# Fitting an antibody Fv to the ribonuclease P protein

A loop tryptophan, next to a glycine, is the landmark of this site on the ribonuclease P protein component from Pseudomonadota. The binder is an antibody Fv, numbered sequentially along each chain. All structures and binding effects here are computed, and however plausible, none has been measured.

Target sequence: MNGVPDTQPRSRFPRHKRLLTASDYQRVFQQPQKSGGRALTVLARPSGWELARLGLAIPRKQIRRAVERNRVKRLIRESFRRHQDLLRGLDVVVIGRSELAKKNTQGVFECLENHWRRVSDRCRGRGTC

Starting design: VH: DVQLKQSGPGLVQPSQSLSITCTVSGFSLTSHNVHWVRQSPGKGLEWLGVINTLDRKEYNAAFISRLTISKDNSKSQVFFKMNSLQANDTGIYYCGRALKLQRIDYWGQGTSVTVSS VL: DIQMTQTTSSLSASLGDRVTISCRASQDVEKYLNWYQQKPDGTVKLLIYYAKNLQSGVPSRFSGSGSGTDYSLTISNLEQEDIATYFCQQSVEFPYTFGGGTKLEIK

The two are predicted to dock like this:
């Protein structure tokens, strides 16, 4: 985030881009399409809404240091923001594992892009058109 | 061609319920969301809620306690029910079809609702 | 909720004029900003969506502009049929919200 007066931190990841409630997360968990690896798992489900929404599950048990959790959350949000067209129509949850904190920035972005594409492809035949 | 035709009573007594049926043609309720909007002298245009292609709903928080939106895809009908009407609920109620980029491109003709004292 | 403000509630202009109607959002709406025309009989028609896209069937004398929190509708070469009330509306997040409207009259 920058300190420029006409840019607000919340405008980069505003409320409409987020899963807000436990019920939002539960609905994704019930019948997701998923793509997983050692560093993270991406879950996705068609929402019936046009804009994509993101939920994060970065457990303290997996990534103990707050600074590391904040870093990976920032990277996931940045990748999500860059892939809005690909993820359109989906509610998405990213579950982080300890290996995620060990990846450099490029590695995180490449990992997320692959998972974004896989879950989007799998959701395409299930009620989006 | 796309149409949204509204029916329902125009005169309602205080504390009664309002029911409006929006019958659509030229598109499928499994392909497009339907929104509800009202216009009142005191508050202008107010968005009331939406039902989407997967039967999920979102309501304006100011109305969520007394508003129910539902639909029957096979009959091409969207149902609007609002309870406990008062005088300030007097206005014109519209249904409208959603299109990509989150616009409402076709609107119903409106249902004029008067809540008499 | 995102507040939408149209500071001009009514506007008088002559046929052939160019008029601009302004709309301000209380926060960034990411160009999810639509313009609607309501005729005196209550009929509502979408004119502009996503800040600047002209809806099919709308005359090219209508145009939209803006980004962030500040948006405008411009009508060039004003015609008699343009007598109406014009509303902006954000659709970036629920609840969708409307400006108070600008009533356009021909002198």
């Amino acid at each position: 985030m920058n300190g420029v007066p006409d840019t607000q931190p919340r405008s980069r990841f505003p409320r409409h881009k987020r899963l807000l409630t436990a019920s939002d997360y539960q609905r994704v968990f019930q019948q997701p399409q998923k793509s997983g690896g050692r560093a993270l798992t991406v879950l996705a489900r068609p929402s019936g809404w046009e804009l994509a929404r993101l939920g994060l599950a970065i457990p303290r048990k997996q990534i103990r240091r707050a600074v590391e959790r904040n870093r990976v959350k920032r990277l996931i949000r940045e990748s999500f923001r860059r892939h809005q067209d690909l993820l359109r129509g989906l509610d998405v949850v990213v579950i982080g594992r300890s290996e995620l904190a060990k990846k450099n920035t490029q590695g995180v972005f490449e990992c997320l892009e692959n998972h974004w594409r896989r879950v989007s492809d799998r959701c395409r035949g299930r009620g989006t058109c | 061609d796309v149409q949204l035709k509204q029916s329902g009573p125009g005169l309602v007594q205080p504390s009664q319920s309002l029911s409006i049926t929006c019958t659509v043609s030229g598109f499928s309720l499994t392909s497009h969301n339907v929104h509800w909007v009202r216009q009142s002298p005191g508050k202008g245009l107010e968005w009331l809620g939406v039902i989407n292609t997967l039967d999920r709903k979102e309501y304006n928080a100011a109305f969520i306690s007394r508003l129910t939106i539902s639909k029957d895809n096979s009959k091409s009908q969207v149902f609007f029910k609002m309870n406990s009407l008062q005088a300030n609920d007097t206005g014109i109620y519209y249904c409208g079809r959603a299109l990509k980029l989150q616009r409402i491109d076709y609107w119903g003709q409106g249902t004029s609702v008067t809540v008499s004292s | 909720d995102i507040q939408m403000t149209q500071t001009t509630s009514s506007l008088s202009a002559s046929l052939g004029d160019r008029v601009t109607i302004s709309c301000r959002a209380s926060q960034d709406v990411e160009k999810y900003l639509n313009w609607y025309q309501q005729k005196p009989d209550g009929t509502v028609k979408l004119l502009i969506y996503y800040a600047k896209n002209l809806q099919s069937g709308v005359p090219s004398r209508f145009s939209g502009s803006g980004s962030g929190t500040d948006y405008s509708l411009t009508i060039s070469n004003l015609e008699q049929e343009d007598i109406a009330t014009y509303f902006c509306q954000q659709s970036v997040e629920f609840p969708y919200t409307f400006g108070g409207g600008t009533k356009l009259e021909i002198k």

Binder residues always carry the label heavy or light, and unlabelled residues belong to the target. The tryptophan, W49, lies in a loop running from S47 to L51. Heavy V50, heavy N52, heavy R56, heavy E58 and light F94 pack against it, while the light chain also reaches H16 and K17 on a helix. Each trial is compared with the parent, the best design up to that point.

## Trial 1: heavy Q102->V, light Y32->M, light V92->T

Heavy Q102, in CDR-H3, makes a backbone hydrogen bond to E50 and packs on E50 and L51. Light Y32, in CDR-L1, also covers L51, and light V92, in CDR-L3, rests against H16.

The variant comes out far behind in the prediction, with no reliable pose. Changing both side chains around L51 may leave that leucine poorly covered.

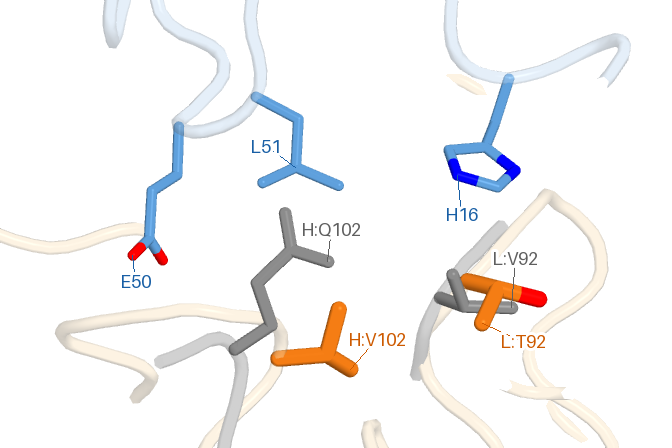
Heavy Q102->V and light V92->T are laid onto the parent's pose near H16, E50 and L51, with old side chains gray, new ones orange and target residues blue. Throughout, dashed lines are the polar contacts of just the one model drawn; some don't hold up in repeat predictions, and the text doesn't count them.

## Trial 2: heavy L54->N, heavy E58->L

Both positions are in CDR-H2. Heavy L54 lies along P46, S47 and G48, and heavy E58 flanks W49.

This is a much poorer predicted binder, and its placement is uncertain. Polar asparagine may suit the proline and glycine surface less than leucine does, though the branched newcomer beside W49 could also be responsible.

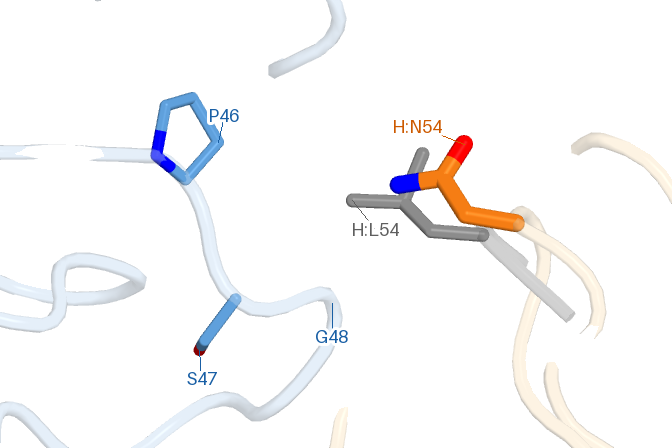
Heavy L54->N is laid onto the parent's pose beside P46, S47 and G48.

## Trial 3: heavy N33->E, light Y32->F, light F94->P

Heavy N33, in CDR-H1, only grazes G48 and W49. Light Y32 contacts L51, and light F94, in CDR-L3, contacts W49.

The combination is predicted to be severely damaging, and no convincing complex forms. Proline removes an aromatic partner of W49, and glutamate brings charge near the loop. Either could mask a harmless loss of the tyrosine hydroxyl.

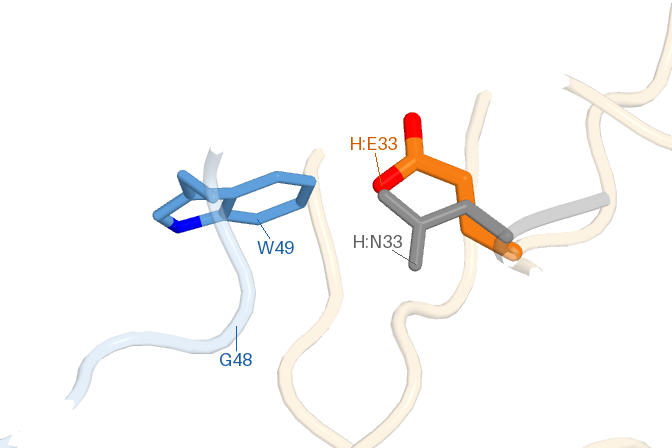
Heavy N33->E is shown with G48 and W49.

## Trial 4: light V92->I, light E93->D, light Y96->W

All three positions are in CDR-L3. Light V92 and light E93 pack on H16, whereas light Y96 has no lasting contact with the target.

The design ranks better and becomes the parent, carrying all three substitutions forward. Light I92 and light D93 still pack on H16, and light W96 still makes no steady contact, so the contacts do not explain the gain. A larger aliphatic group and a shorter acid might fit the histidine more closely, or the tryptophan might support the binder from within.

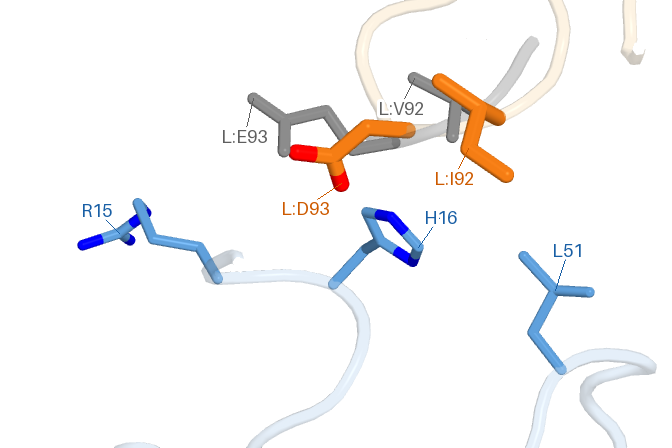
Light E93->D and light V92->I appear with R15, H16 and L51.

## Trial 5: heavy R56->G, heavy Q102->F

Heavy R56, in CDR-H2, forms a salt bridge with D91, hydrogen-bonds to the S47 backbone and packs on R27 and W49. It also sits near the like charges of R27 and R53. Heavy Q102 lies against E50 and L51.

The pair ranks far worse and cannot be placed with confidence. Glycine relieves the charge crowding but gives up everything the arginine side chain supplies, and phenylalanine may be too bulky beside E50.

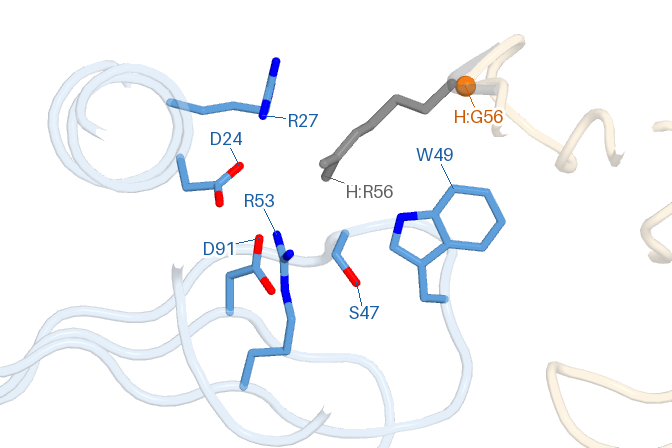
Heavy R56->G is laid onto the parent's pose among R27, S47, W49, R53 and D91.

## Trial 6: heavy R56->Y, light E30->N

Heavy R56 pairs with D91. Light E30, in CDR-L1, forms a salt bridge with K17 and a hydrogen bond to H16.

These substitutions are predicted to destabilize the complex greatly, leaving no dependable pose. Neither replacement is charged, so the likely cost is the loss of ion pairs on both chains.

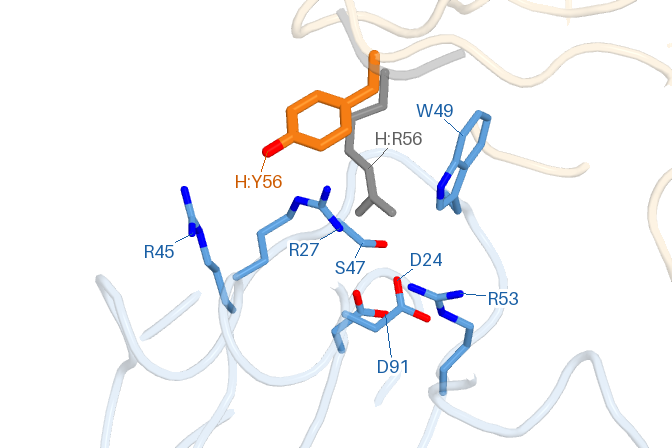
Heavy R56->Y is laid onto the parent's pose near R27, S47, W49, R53 and D91.

## Trial 7: heavy L101->I, light D93->L

Heavy L101, in CDR-H3, hydrogen-bonds to E50 through its backbone, and light D93 rests on H16.

The variant is a far poorer predicted binder. Heavy I101 keeps the backbone bond, and light L93 packs on R15 as well as H16, so touching more of the target is no guarantee of improvement. Leucine may be a poor substitute for an acid beside this basic helix, although the isoleucine could also contribute.

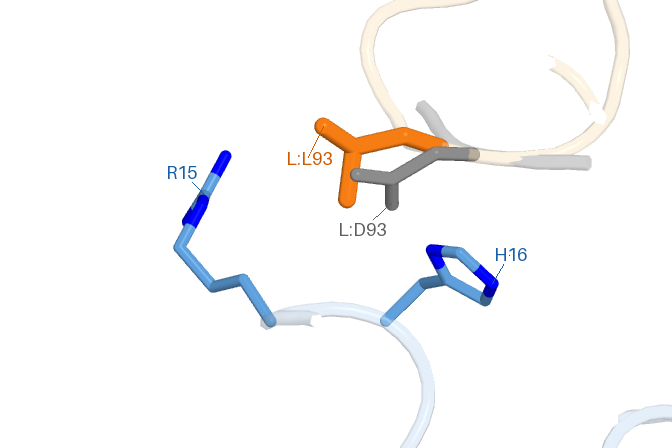
Light D93->L is shown against R15 and H16.

## Trial 8: heavy L101->R, light Y32->L

Heavy L101 holds E50 by its backbone, while light Y32 lays its ring against L51.

In the prediction this design falls far behind, without a settled binding mode. An arginine near E50 looks attractive, but nothing shows that they pair. The smaller leucine may also cover L51 less well than a ring.

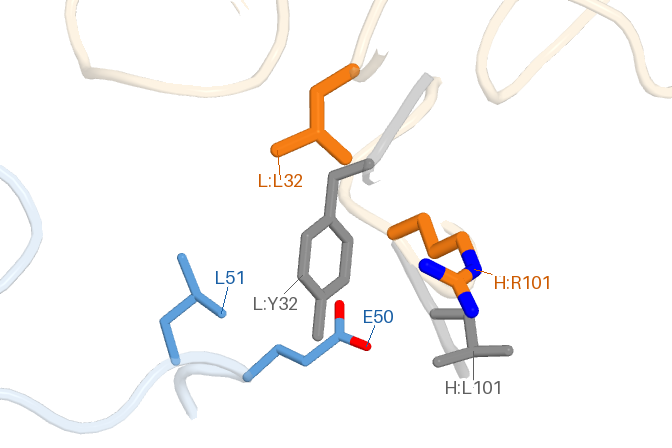
Heavy L101->R and light Y32->L appear with E50 and L51.

## Trial 9: light Y32->N, light I92->V, light D93->M

Light Y32 packs on L51, and light I92 and light D93 both pack on H16.

The set ranks much worse, and the pose is unresolved. Valine was compatible with the starting complex, so suspicion falls more on the small polar residue facing L51 and the missing acid by the helix.

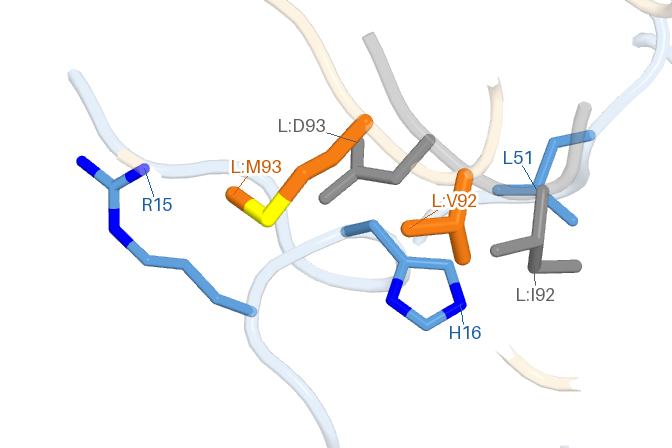
Light I92->V and light D93->M are drawn with R15, H16 and L51.

## Trial 10: heavy L101->S, light D93->Y

The backbone of heavy L101 bonds to E50, and light D93 sits against H16.

The changes are predicted to be highly damaging, with no trustworthy placement. Serine can make the same backbone bond in principle, but may support CDR-H3 less well. Tyrosine, meanwhile, adds bulk and removes charge at the helix.

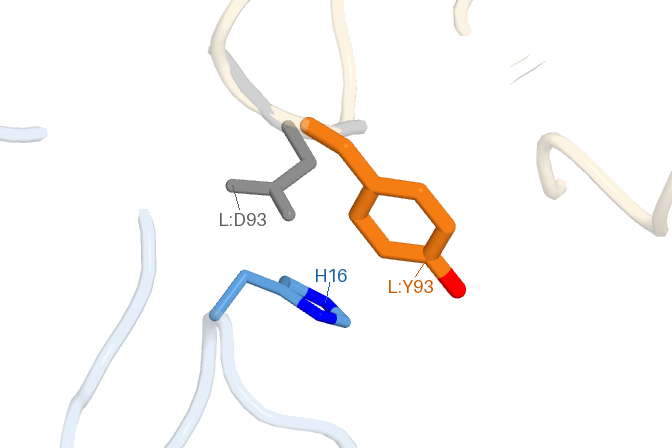
Light D93->Y is shown next to H16.

## Trial 11: heavy L54->V, light Y32->T, light D93->S

In this parent, heavy L54 contacts S47 and G48, light Y32 contacts L51, and light D93 contacts H16.

A much poorer predicted binder results, lacking a clear pose. Every replacement is smaller than the original, so packing may loosen across the site.

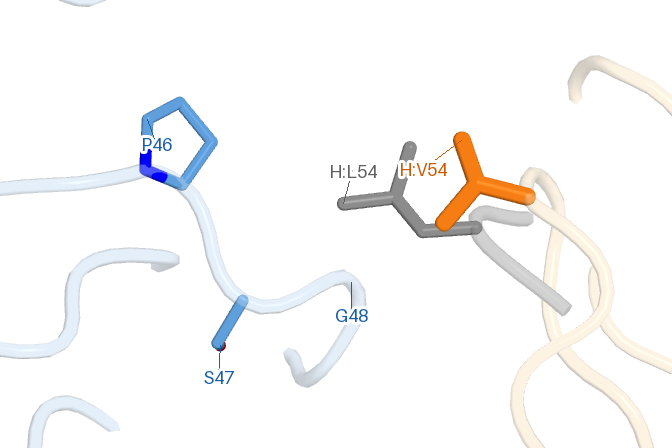
Heavy L54->V is laid onto the parent's pose along P46, S47 and G48.

## Trial 12: heavy K57->R, light D93->E, light F94->W

Heavy K57, in CDR-H2, just brushes W49. Light D93 packs on H16, and light F94 packs on W49.

Although each substitution is conservative, together they rank far worse and give no credible pose. All enlarge the side chain, and the space around W49 may be too tight for that.

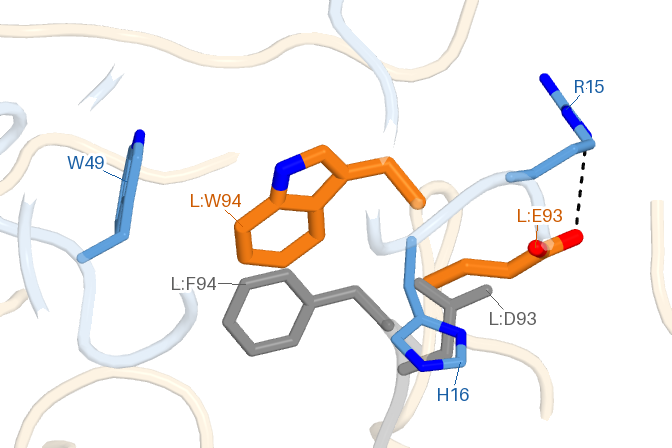
Light D93->E and light F94->W appear with R15, H16 and W49.

## Trial 13: light Y32->V, light D93->E

Light Y32 covers L51, and light D93 lies on H16.

The pair comes out far behind in the prediction, with its position on the target in doubt. The starting design holds a pose with this same glutamate, which makes loss of the tyrosine the likelier cause, though that is not tested alone.

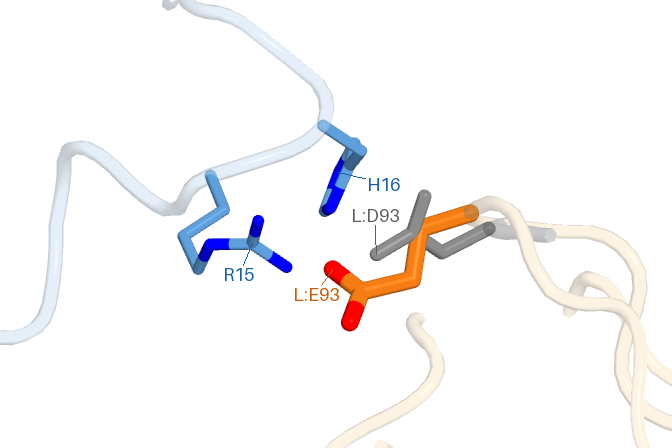
Light D93->E is drawn beside R15 and H16.

## Trial 14: heavy R56->M, light I92->L

Heavy R56 links D91, the S47 backbone, R27 and W49. Light I92 packs on H16.

The variant ranks worse, though not drastically. Heavy M56 still packs on R27 and W49 but loses the salt bridge and hydrogen bond. Light L92 stays on H16, while light Y32 loses contact with L51. Methionine seems to mimic the long stem of arginine, as glycine and tyrosine cannot, without replacing its charged tip.

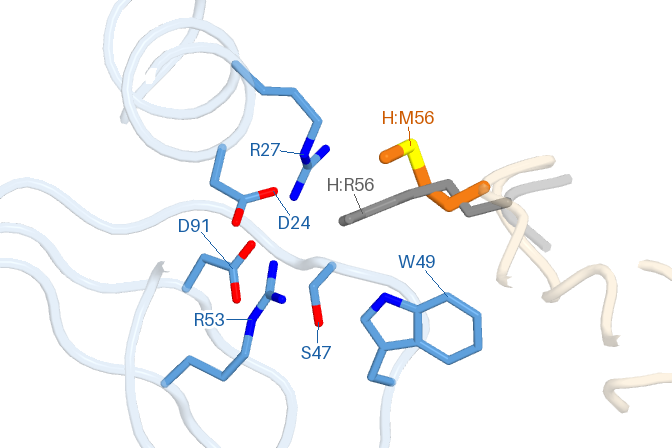
Heavy R56->M is shown among R27, S47, W49, R53 and D91.

## Trial 15: light Y32->P, light F94->W

These aromatic residues meet the same target loop, light Y32 at L51 and light F94 at W49.

The substitutions are predicted to destabilize the complex severely, and no firm pose emerges. Proline removes a ring from L51 and may distort CDR-L1, while tryptophan may crowd W49.

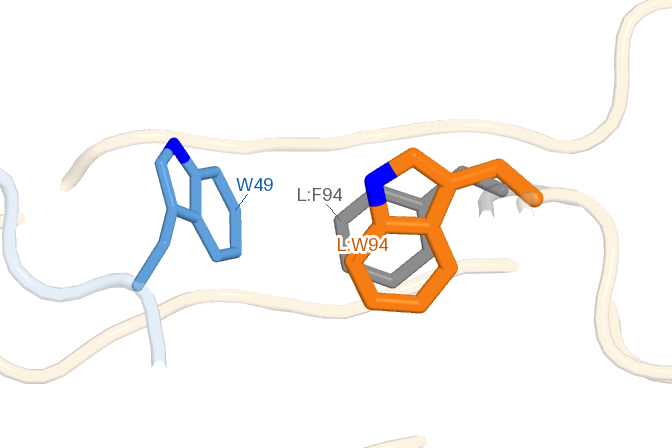
Light F94->W appears beside W49.

## Trial 16: light E30->Q, light I92->L

Light E30 pairs with K17 and hydrogen-bonds to H16, the residue on which light I92 packs.

This design ranks far worse and has no reliable placement. Light L92 was compatible with a pose in trial 14, which points toward the glutamine. It keeps the shape of glutamate but not the charge, suggesting that the ion pair with K17 matters.

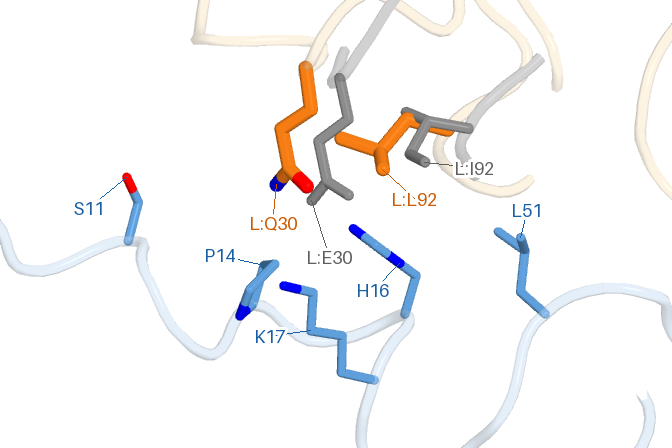
Light E30->Q and light I92->L are laid onto the parent's pose near H16, K17 and L51.

## Trial 17: heavy T53->K, heavy A98->Q

Heavy T53, in CDR-H2, makes only glancing contact with G48. Heavy A98, in CDR-H3, has no steady target contact.

The pair is predicted to be advantageous, and both substitutions are kept. Heavy K53 now packs on G48, and heavy Q98 lightly touches E50. Longer side chains plausibly extend the interface without displacing established contacts, but their contributions cannot be separated.

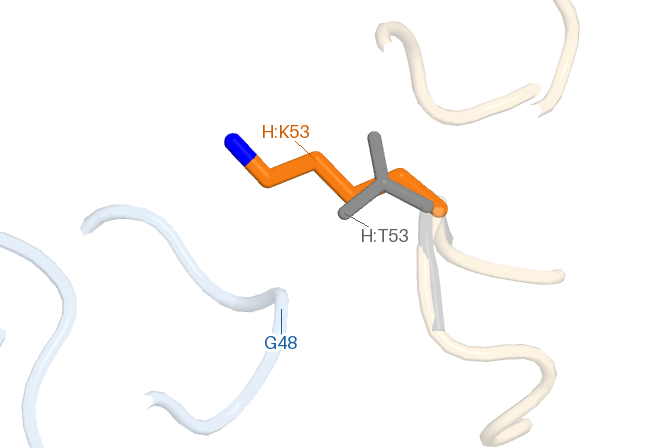
Heavy T53->K is shown with G48.

## The final design

The best design combines light V92->I, light E93->D and light Y96->W with heavy T53->K and heavy A98->Q. It is a far better predicted binder than the start, with a confidently modelled interface. In it, heavy N33 hydrogen-bonds to the G48 backbone and light D93 forms a salt bridge with R15. Light E30 keeps its salt bridge with K17 but no longer hydrogen-bonds to H16.

Final sequence: VH: DVQLKQSGPGLVQPSQSLSITCTVSGFSLTSHNVHWVRQSPGKGLEWLGVINKLDRKEYNAAFISRLTISKDNSKSQVFFKMNSLQANDTGIYYCGRQLKLQRIDYWGQGTSVTVSS VL: DIQMTQTTSSLSASLGDRVTISCRASQDVEKYLNWYQQKPDGTVKLLIYYAKNLQSGVPSRFSGSGSGTDYSLTISNLEQEDIATYFCQQSIDFPWTFGGGTKLEIK

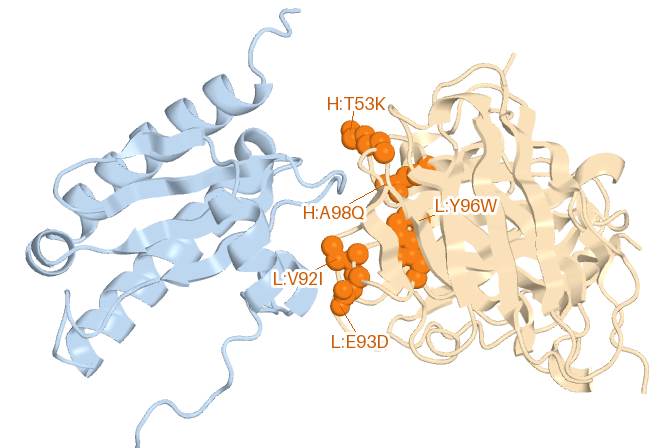
The whole final complex is shown with the target pale blue, the binder pale orange and side chains that differ from the start as orange spheres.

## What this target wants

Every trial changes several residues, so preferences at single positions are inferences.

The predictions favor enclosing the target loop. Heavy V50, heavy E58 and light F94 pack around W49, heavy N33 and heavy N52 offer amides to the loop backbone, and heavy K53 and heavy L54 lay long or aliphatic side chains over G48. Heavy L101 and heavy Q102 hold E50 through their backbones, while heavy Q102 and the ring of light Y32 cover L51.

They also favor matched charges: heavy R56 for D91, despite the neighboring arginines, and the acids light E30 and light D93 for K17 and R15, with aliphatic light I92 against H16.

The predictions argue against neutralizing those charges, replacing light Y32, shortening heavy L54, or swapping light F94 for proline or tryptophan. They favor keeping the established contacts, making modest adjustments beside H16, and trying longer side chains at positions that scarcely reach the target.